A methionine lies at the heart of this site on a response regulatory domain-containing protein from Novosphingobium. It belongs to a hydrophobic stretch of helix, with acidic residues at both ends and a loop alongside.

Target sequence: MSERKRVLVVDDEMLVAMMLEDMLDDLGYQVVGPAASLKQAMDLAQSEALDCAILDLNLGQGVVSTPVAELLRERGVPFLLATGYGASAETDRLGHAGLLGKPFSTSDVENALKATLG

Starting minibinder, 73 residues: DDEREEAQLEMFELYIANIAESKNPKEARKKAERFLDKFRDRFPGENGERGEKLIKLFEAYTKILKERMKENQ

Modelled complex:
């Protein structure tokens, strides 16, 4: 009997969040969230049982999801960064398990999650 | 910002194309319809022009999928 891995999704772009929900559901994961705001993301990252997360670093209007990444690290929850930018010294310091470059496909998500969760 | 919107639209087009290429058109149609329902529910306060363009694009792909299902019968 297998249980679905629980994946937090944090992205303020509603269309991307919706596409991620569908992609993760197709791949057999359970979506937590999606959270579009830093407050909601922090609440879920603190309160929910999570196996992984996919975070957009830029939440719009100068808000970044860095505090969520730091909280997930403290909890030992690996996370992927979904970004339109490439790797940077700042993103590397967050301790992410991998990057999802936008635009990404279901196959990209599948490969990244398999690499992260085994 | 315009770069974020362009990337979002590009992802949407890629997502729609993957649905349209599905070898299981009945399941692809169900997914497209569920996505559109969620989109309408979550976009009540969004800008009408951009939202309408996305809905029209999605509905066009859904119509194509429905026609493929009929032709496969």
């Amino acid at each position: 009997m297998s249980e679905r891995k629980r994946v937090l999704v944090v992205d303020d772009e509603m269309l991307v969040a919706m596409m991620l929900e569908d992609m993760l559901d197709d791949l057999g994961y359970q979506v937590v969230g999606p959270a579009a705001s830093l407050k909601q993301a922090m609440d879920l990252a603190q309160s929910e049982a999570l196996d992984c997360a996919i975070l957009d670093l830029n939440l719009g209007q100068g808000v970044v999801s860095t505090p969520v990444a730091e909280l997930l690290r403290e909890r030992g929850v690996p996370f992927l960064l979904a970004t339109g930018y490439g790797a940077s010294a700042e993103t590397d310091r967050l301790g992410h398990a991998g990057l999802l470059g936008k635009p990404f496909s279901t196959s990209d998500v599948e490969n990244a999650l398999k690499a992260t969760l085994g | 910002d315009d770069e974020r919107e362009e990337a979002q639209l590009e992802m949407f087009e890629l997502y729609i194309a993957n649905i349209a290429e599905s070898k299981n058109p009945k399941e692809a149609r169900k997914k497209a319809e569920r996505f559109l329902d969620k989109f309408r529910d979550r976009f009540p306060g969004e800008n009408g022009e951009r939202g309408e363009k996305l809905i029209k694009l999605f509905e066009a792909y859904t119509k194509i999928l429905k026609e493929r299902m009929k032709e496969n019968q």

That methionine, the target's M19, meets binder residues M11, F12 and Y15 from helix 1 and F35 from helix 2. All structures and changes in binding described here come from computation, and none has been measured. Each variant is compared with the baseline, the best design up to that point.

## F39V

What happens when F39V replaces a ring on binder helix 2 with a small branched side chain?

The substitution is predicted to be tolerated, and the baseline stays. F39 rests against the target's L15 and M18, while valine reaches only M18. A smaller hydrophobic residue appears sufficient here.

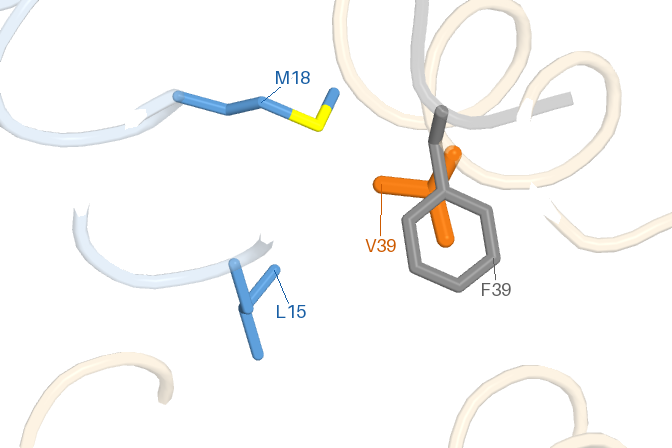
F39V beside target L15 and M18, with the old side chain gray, the new one orange and the target's residues blue. Each close-up shows one of several predicted models, with close polar atoms joined by dashes; the text follows the consensus of the predictions, so the two can differ.

## Y15F and E46I

How does the binder fare with Y15F in helix 1 and E46I in a loop?

It performs about the same in silico, so neither is kept. Phenylalanine gives up tyrosine's hydrogen bond to the target's D22 but still lies against M19 and D22, and adds M23. Binder position 46 has no stable contact before or after.

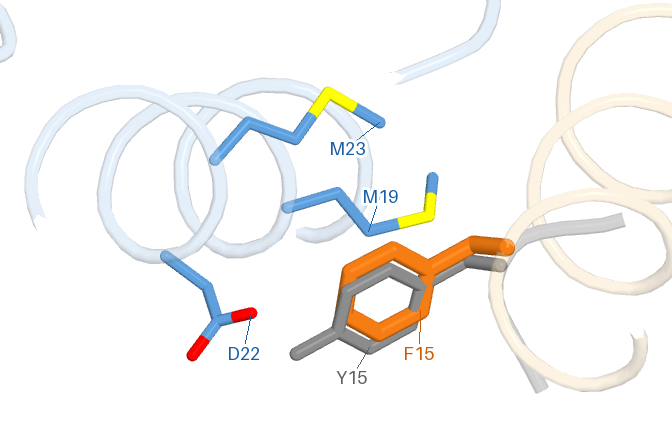
Y15F with target M19, D22 and M23.

## R34N and R42K

What comes of exchanging two arginines on binder helix 2 through R34N and R42K?

Predicted binding is essentially unchanged, and the baseline stands. R34 has no lasting contact, whereas R42 touches the target's M18 and forms a salt bridge with E21. Lysine retains the charge, but the variant's placement is too uncertain to say whether the bridge survives.

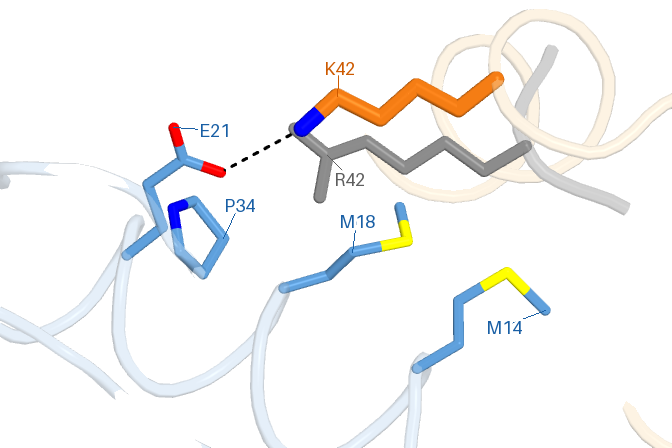
R42K with target M14, M18, E21 and P34.

## F35H

Does it matter if F35H puts a different ring on binder helix 2?

It does: the substitution is predicted to be damaging and is dropped. F35 sits among the target's L15, M18 and M19. The variant has no reliable bound structure, but a more polar ring plausibly suits that oily patch less well.

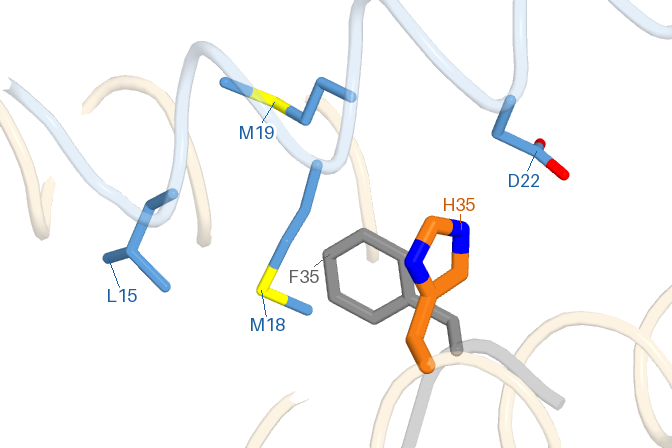
F35H with target L15, M18, M19 and D22.

## R4V and Y15E

What do R4V and Y15E do together on binder helix 1?

They bring a predicted loss and are set aside. R4 forms salt bridges with the target's D12, E13 and D56, and Y15 hydrogen-bonds to its D22. The new contacts are uncertain. Removing a positive charge and adding a negative one near acidic residues could each contribute.

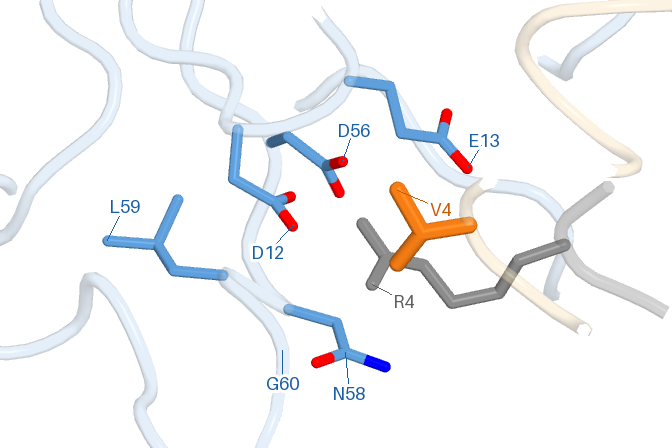
R4V laid onto the earlier design's pose, with target D12, E13, D56, N58, L59 and G60.

## M11I

How does M11I, one hydrophobic residue for another on binder helix 1, compare?

The variant underperforms in silico, so methionine stays. M11 reaches between the target's helical V16 and M19 and its loop residues K102, P103 and F104. Isoleucine, shorter and branched near the backbone, may fit this space poorly, though no dependable structure confirms that.

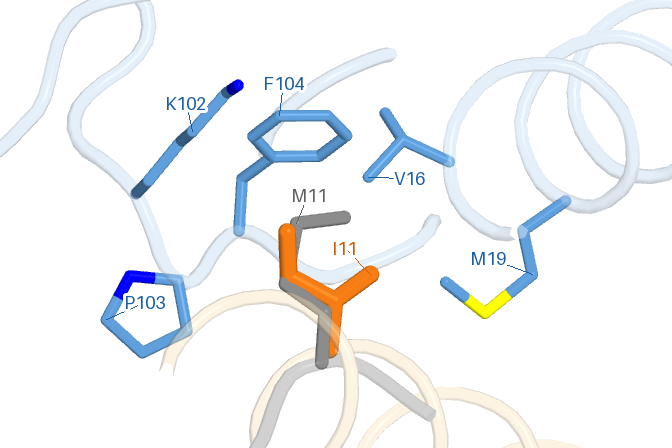
M11I with target V16, M19, K102, P103 and F104.

## F12L and A32I

What follows from F12L on binder helix 1 with A32I on helix 2?

The pair is predicted to be advantageous, and both enter the baseline. Leucine touches the target's L15 and M19 just as phenylalanine does, and neither residue at binder position 32 steadily meets the target. The contacts do not explain the gain or show which substitution supplies it.

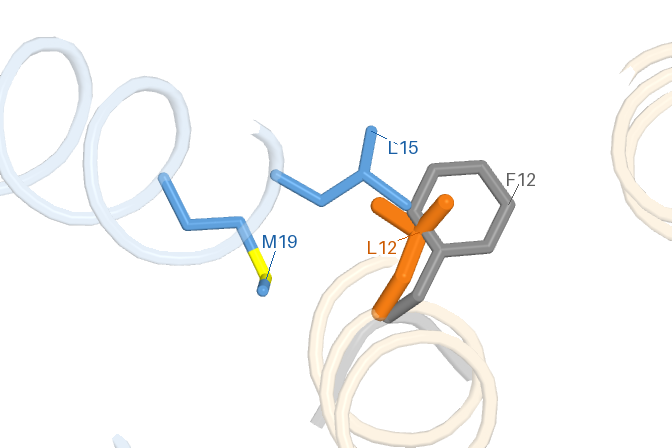
F12L with target L15 and M19.

## F35Y and F39H

What if F35Y and F39H add polar groups to two rings on binder helix 2?

A large predicted loss results, and both are rejected. In the baseline, F35 covers the target's M18 and M19, and F39 its L15 and M18. The variant cannot be placed with confidence. Burying polar groups against these side chains, which are poor hydrogen-bond partners, is a likely cost.

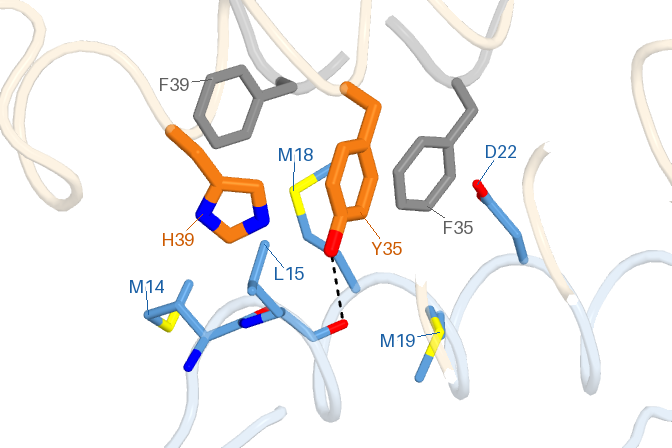
F35Y and F39H with target M14, L15, M18, M19 and D22.

## F39N and R42H

Where do F39N and R42H, both on binder helix 2, leave the design?

It is less likely to bind, by the model, and the baseline holds. Both original residues lean on the target's M18, and F39 also on its L15. The replacements may cover that surface less well, although their positions are unresolved.

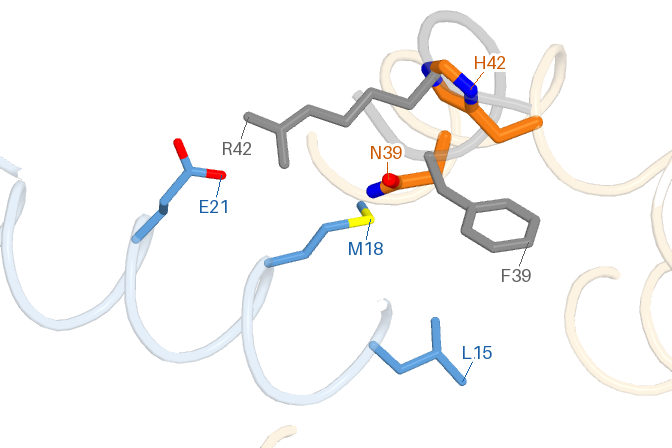
R42H and F39N laid onto the earlier design's pose, with target L15, M18 and E21.

## Y15F and F43V

How does Y15F do alongside F43V in the binder's loop?

The combination is predicted to be tolerated but is not carried forward. F15 keeps the ring's contacts with target M19, D22 and M23, without the hydrogen bond. F43 lies against the target's M14 and M18, whereas valine only grazes M14, suggesting that the loop's ring is not essential.

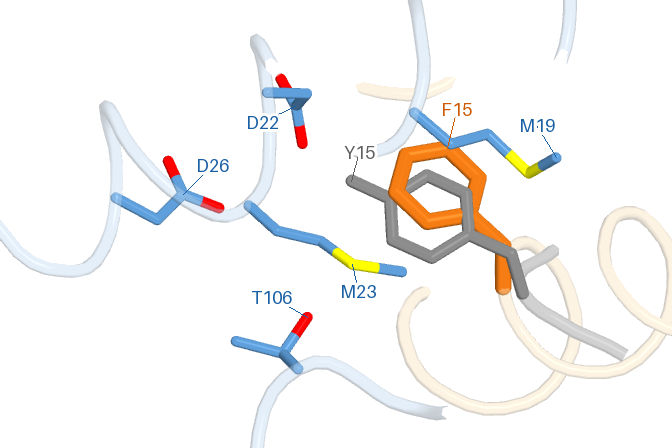
Y15F with target M19, D22, M23, D26 and T106.

## Q8I

What is the effect of Q8I, which trades an amide for a hydrocarbon on binder helix 1?

It gives a large predicted gain and joins the baseline. Glutamine touches only the target's E13, while isoleucine also reaches L15 and V16, probably extending the hydrophobic interface. Farther along the helix, binder L14 shifts from the target's P103 to S105, and binder N18 picks up its T106.

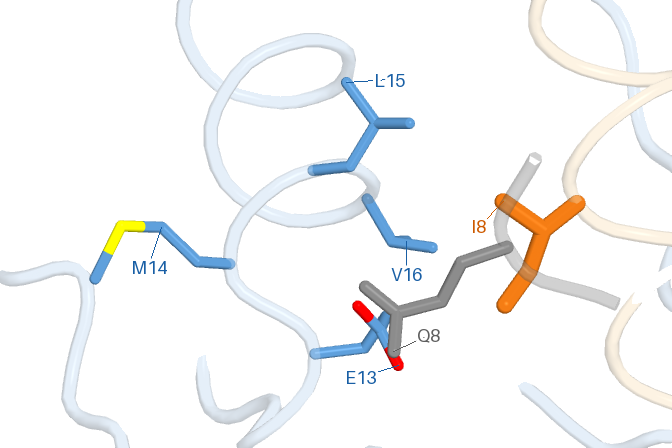
Q8I with target E13, M14, L15 and V16.

## F39Q and F43N

What happens when F39Q and F43N put amides on binder helix 2 and the following loop?

The variant is inferior by the score and is discarded. F39 contacts the target's L15, and F43 its M14 and L15. Glutamine meets target M18 instead, and asparagine hardly reaches M14. Both positions thus leave L15, and lost hydrophobic cover may explain the result.

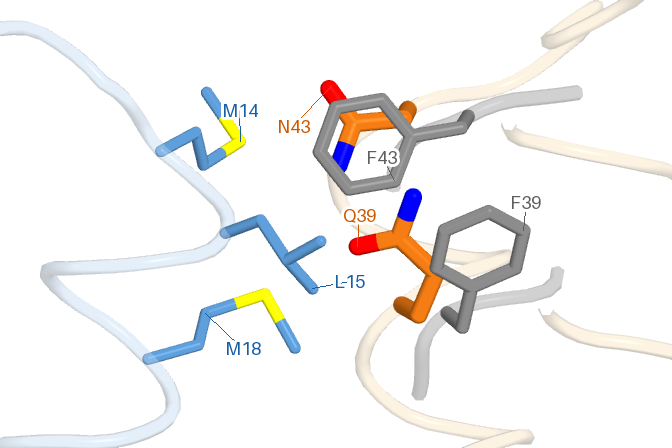
F39Q and F43N with target M14, L15 and M18.

## L14H and R50H

How does the binder respond to L14H on helix 1 and R50H on helix 3?

It underperforms by a wide margin in silico, so neither is adopted. Binder L14 touches the target's S105, while R50 pairs with its E13 and lies along L15. Neither histidine holds a steady contact. The missing salt bridge, the missing packing or both could be responsible.

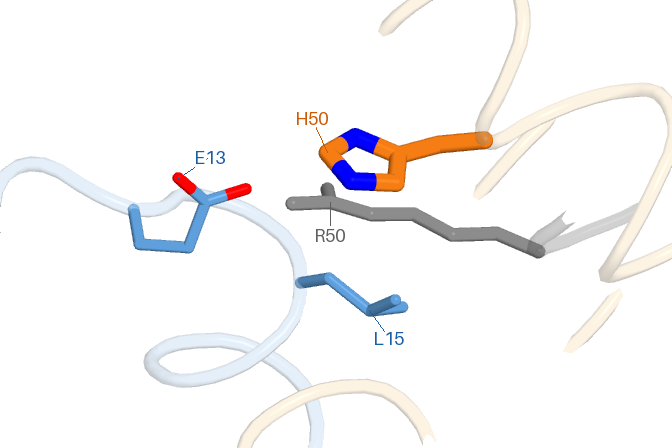
R50H with target E13 and L15.

## L12Y and R42S

What about enlarging a binder helix 1 residue with L12Y while shortening one on helix 2 with R42S?

Together they are predicted to be damaging, and the baseline is unchanged. Leucine contacts the target's M19, but tyrosine goes to L15 and V16. Serine loses arginine's contact with target M18 and only brushes L15. Binder F35 also leaves M19, so poorer coverage of the methionines may be the cause.

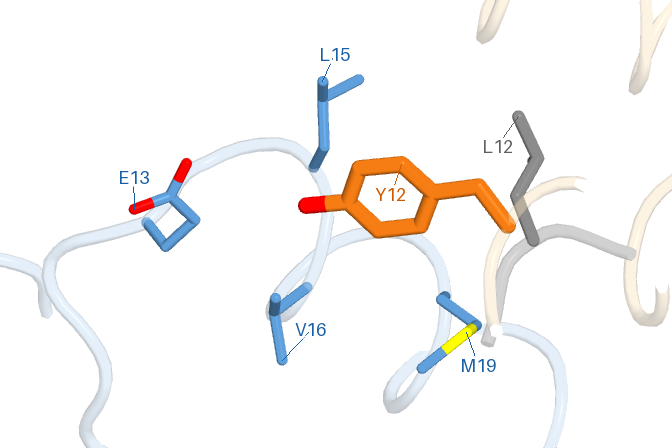
L12Y with target E13, L15, V16 and M19.

## F35I

What does F35I do, keeping this binder helix 2 position hydrophobic but removing its ring?

It makes the design far less likely to bind, by the model, and is not kept. Phenylalanine spans the target's L15, M18 and M19, while isoleucine merely skims D22. Taken with F35H, this suggests that the patch needs both the reach of a ring and a nonpolar surface.

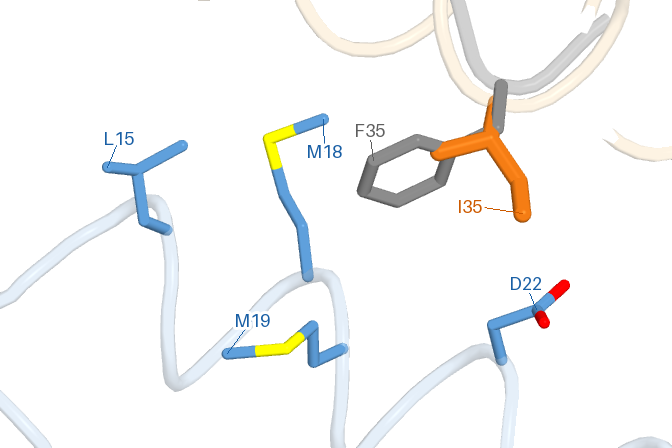
F35I with target L15, M18, M19 and D22.

## Y15F and K31R

What results when Y15F is paired with K31R on binder helix 2?

This variant outperforms the baseline in silico and replaces it. F15 again loses the hydrogen bond while staying against target M19, D22 and M23. Arginine keeps lysine's salt bridges to the target's D22 and D26 and also presses against both. Since Y15F appears earlier in neutral pairs, arginine's broad charged group may be what helps, but K31R is never tested alone.

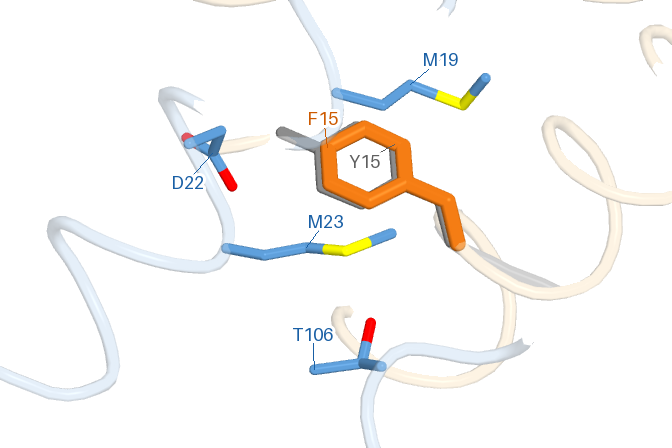
Y15F with target M19, D22, M23 and T106.

## I8Q

How does I8Q, restoring the original glutamine on binder helix 1, fare in this setting?

The predicted loss is large, and isoleucine stays. Both residues touch the target's E13 and V16, and glutamine even adds a hydrogen bond to E13. However, binder R50 loses its salt bridge to E13, and binder L14 and N18 leave the target's S105 and T106. Position 8 may influence how the whole helix sits.

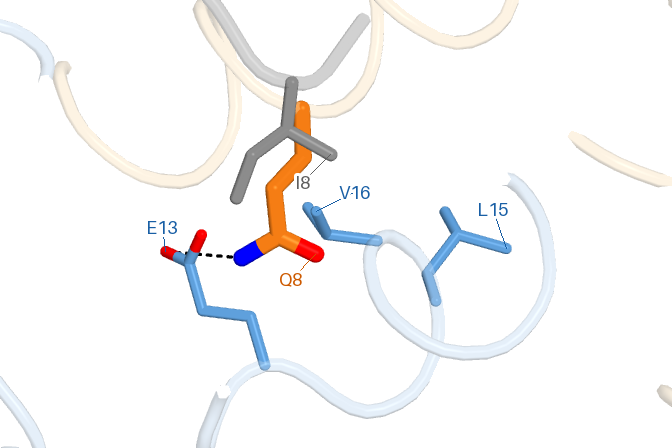
I8Q with target E13, L15 and V16.

## I8Q and I64E

And if I8Q comes with I64E on binder helix 3?

The variant is far inferior by the score, and neither substitution is retained. Binder position 64 makes no consistent contact in either form. Glutamine again hydrogen-bonds to the target's E13, while binder R50 loses both E13 and L15. I8Q alone is enough for a large predicted loss, so the effect of I64E is unclear.

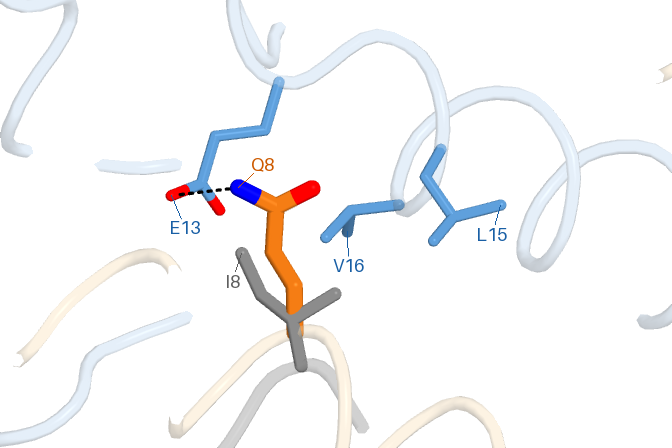
I8Q, from the variant also carrying I64E, with target E13, L15 and V16.

## The resulting design

The best design overall carries Q8I, F12L, Y15F, K31R and A32I. It far outperforms the starting design in silico, and its interface is predicted with confidence.

Final sequence: DDEREEAILEMLELFIANIAESKNPKEARKRIERFLDKFRDRFPGENGERGEKLIKLFEAYTKILKERMKENQ

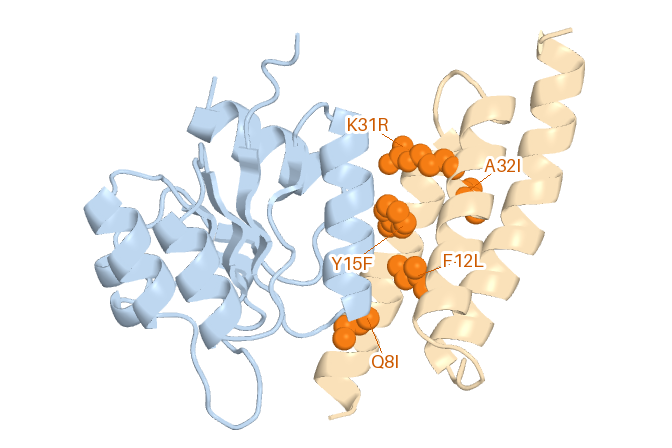
The whole final complex, with the target pale blue, the binder pale orange and the side chains that differ from the start as orange spheres.

## What does this target want from a binder?

The predictions favor hydrophobic cover over the target's L15, V16, M18 and M19. The clearest preferences in the binder are isoleucine at 8, a flexible methionine at 11 reaching toward the target's loop, and phenylalanine at 35. Leucine at 12 and an aromatic ring at 15 complete the cover of M19, and that ring appears not to need a hydroxyl. Binder positions 39 and 43 each tolerate valine.

Around this core, the favored design sets positive charges against the target's acids: R4 at D12 and E13, R50 at E13, and R31 at D22 and D26. The evidence for these, and for binder L14, comes from paired substitutions and is less direct.

The predictions argue against glutamine at binder position 8, isoleucine at 11, and histidine or isoleucine at 35. More tentatively, they disfavor polar residues at 39 and 43, tyrosine at 12, an acid at 15, and removing the arginines that face the target's acidic loop.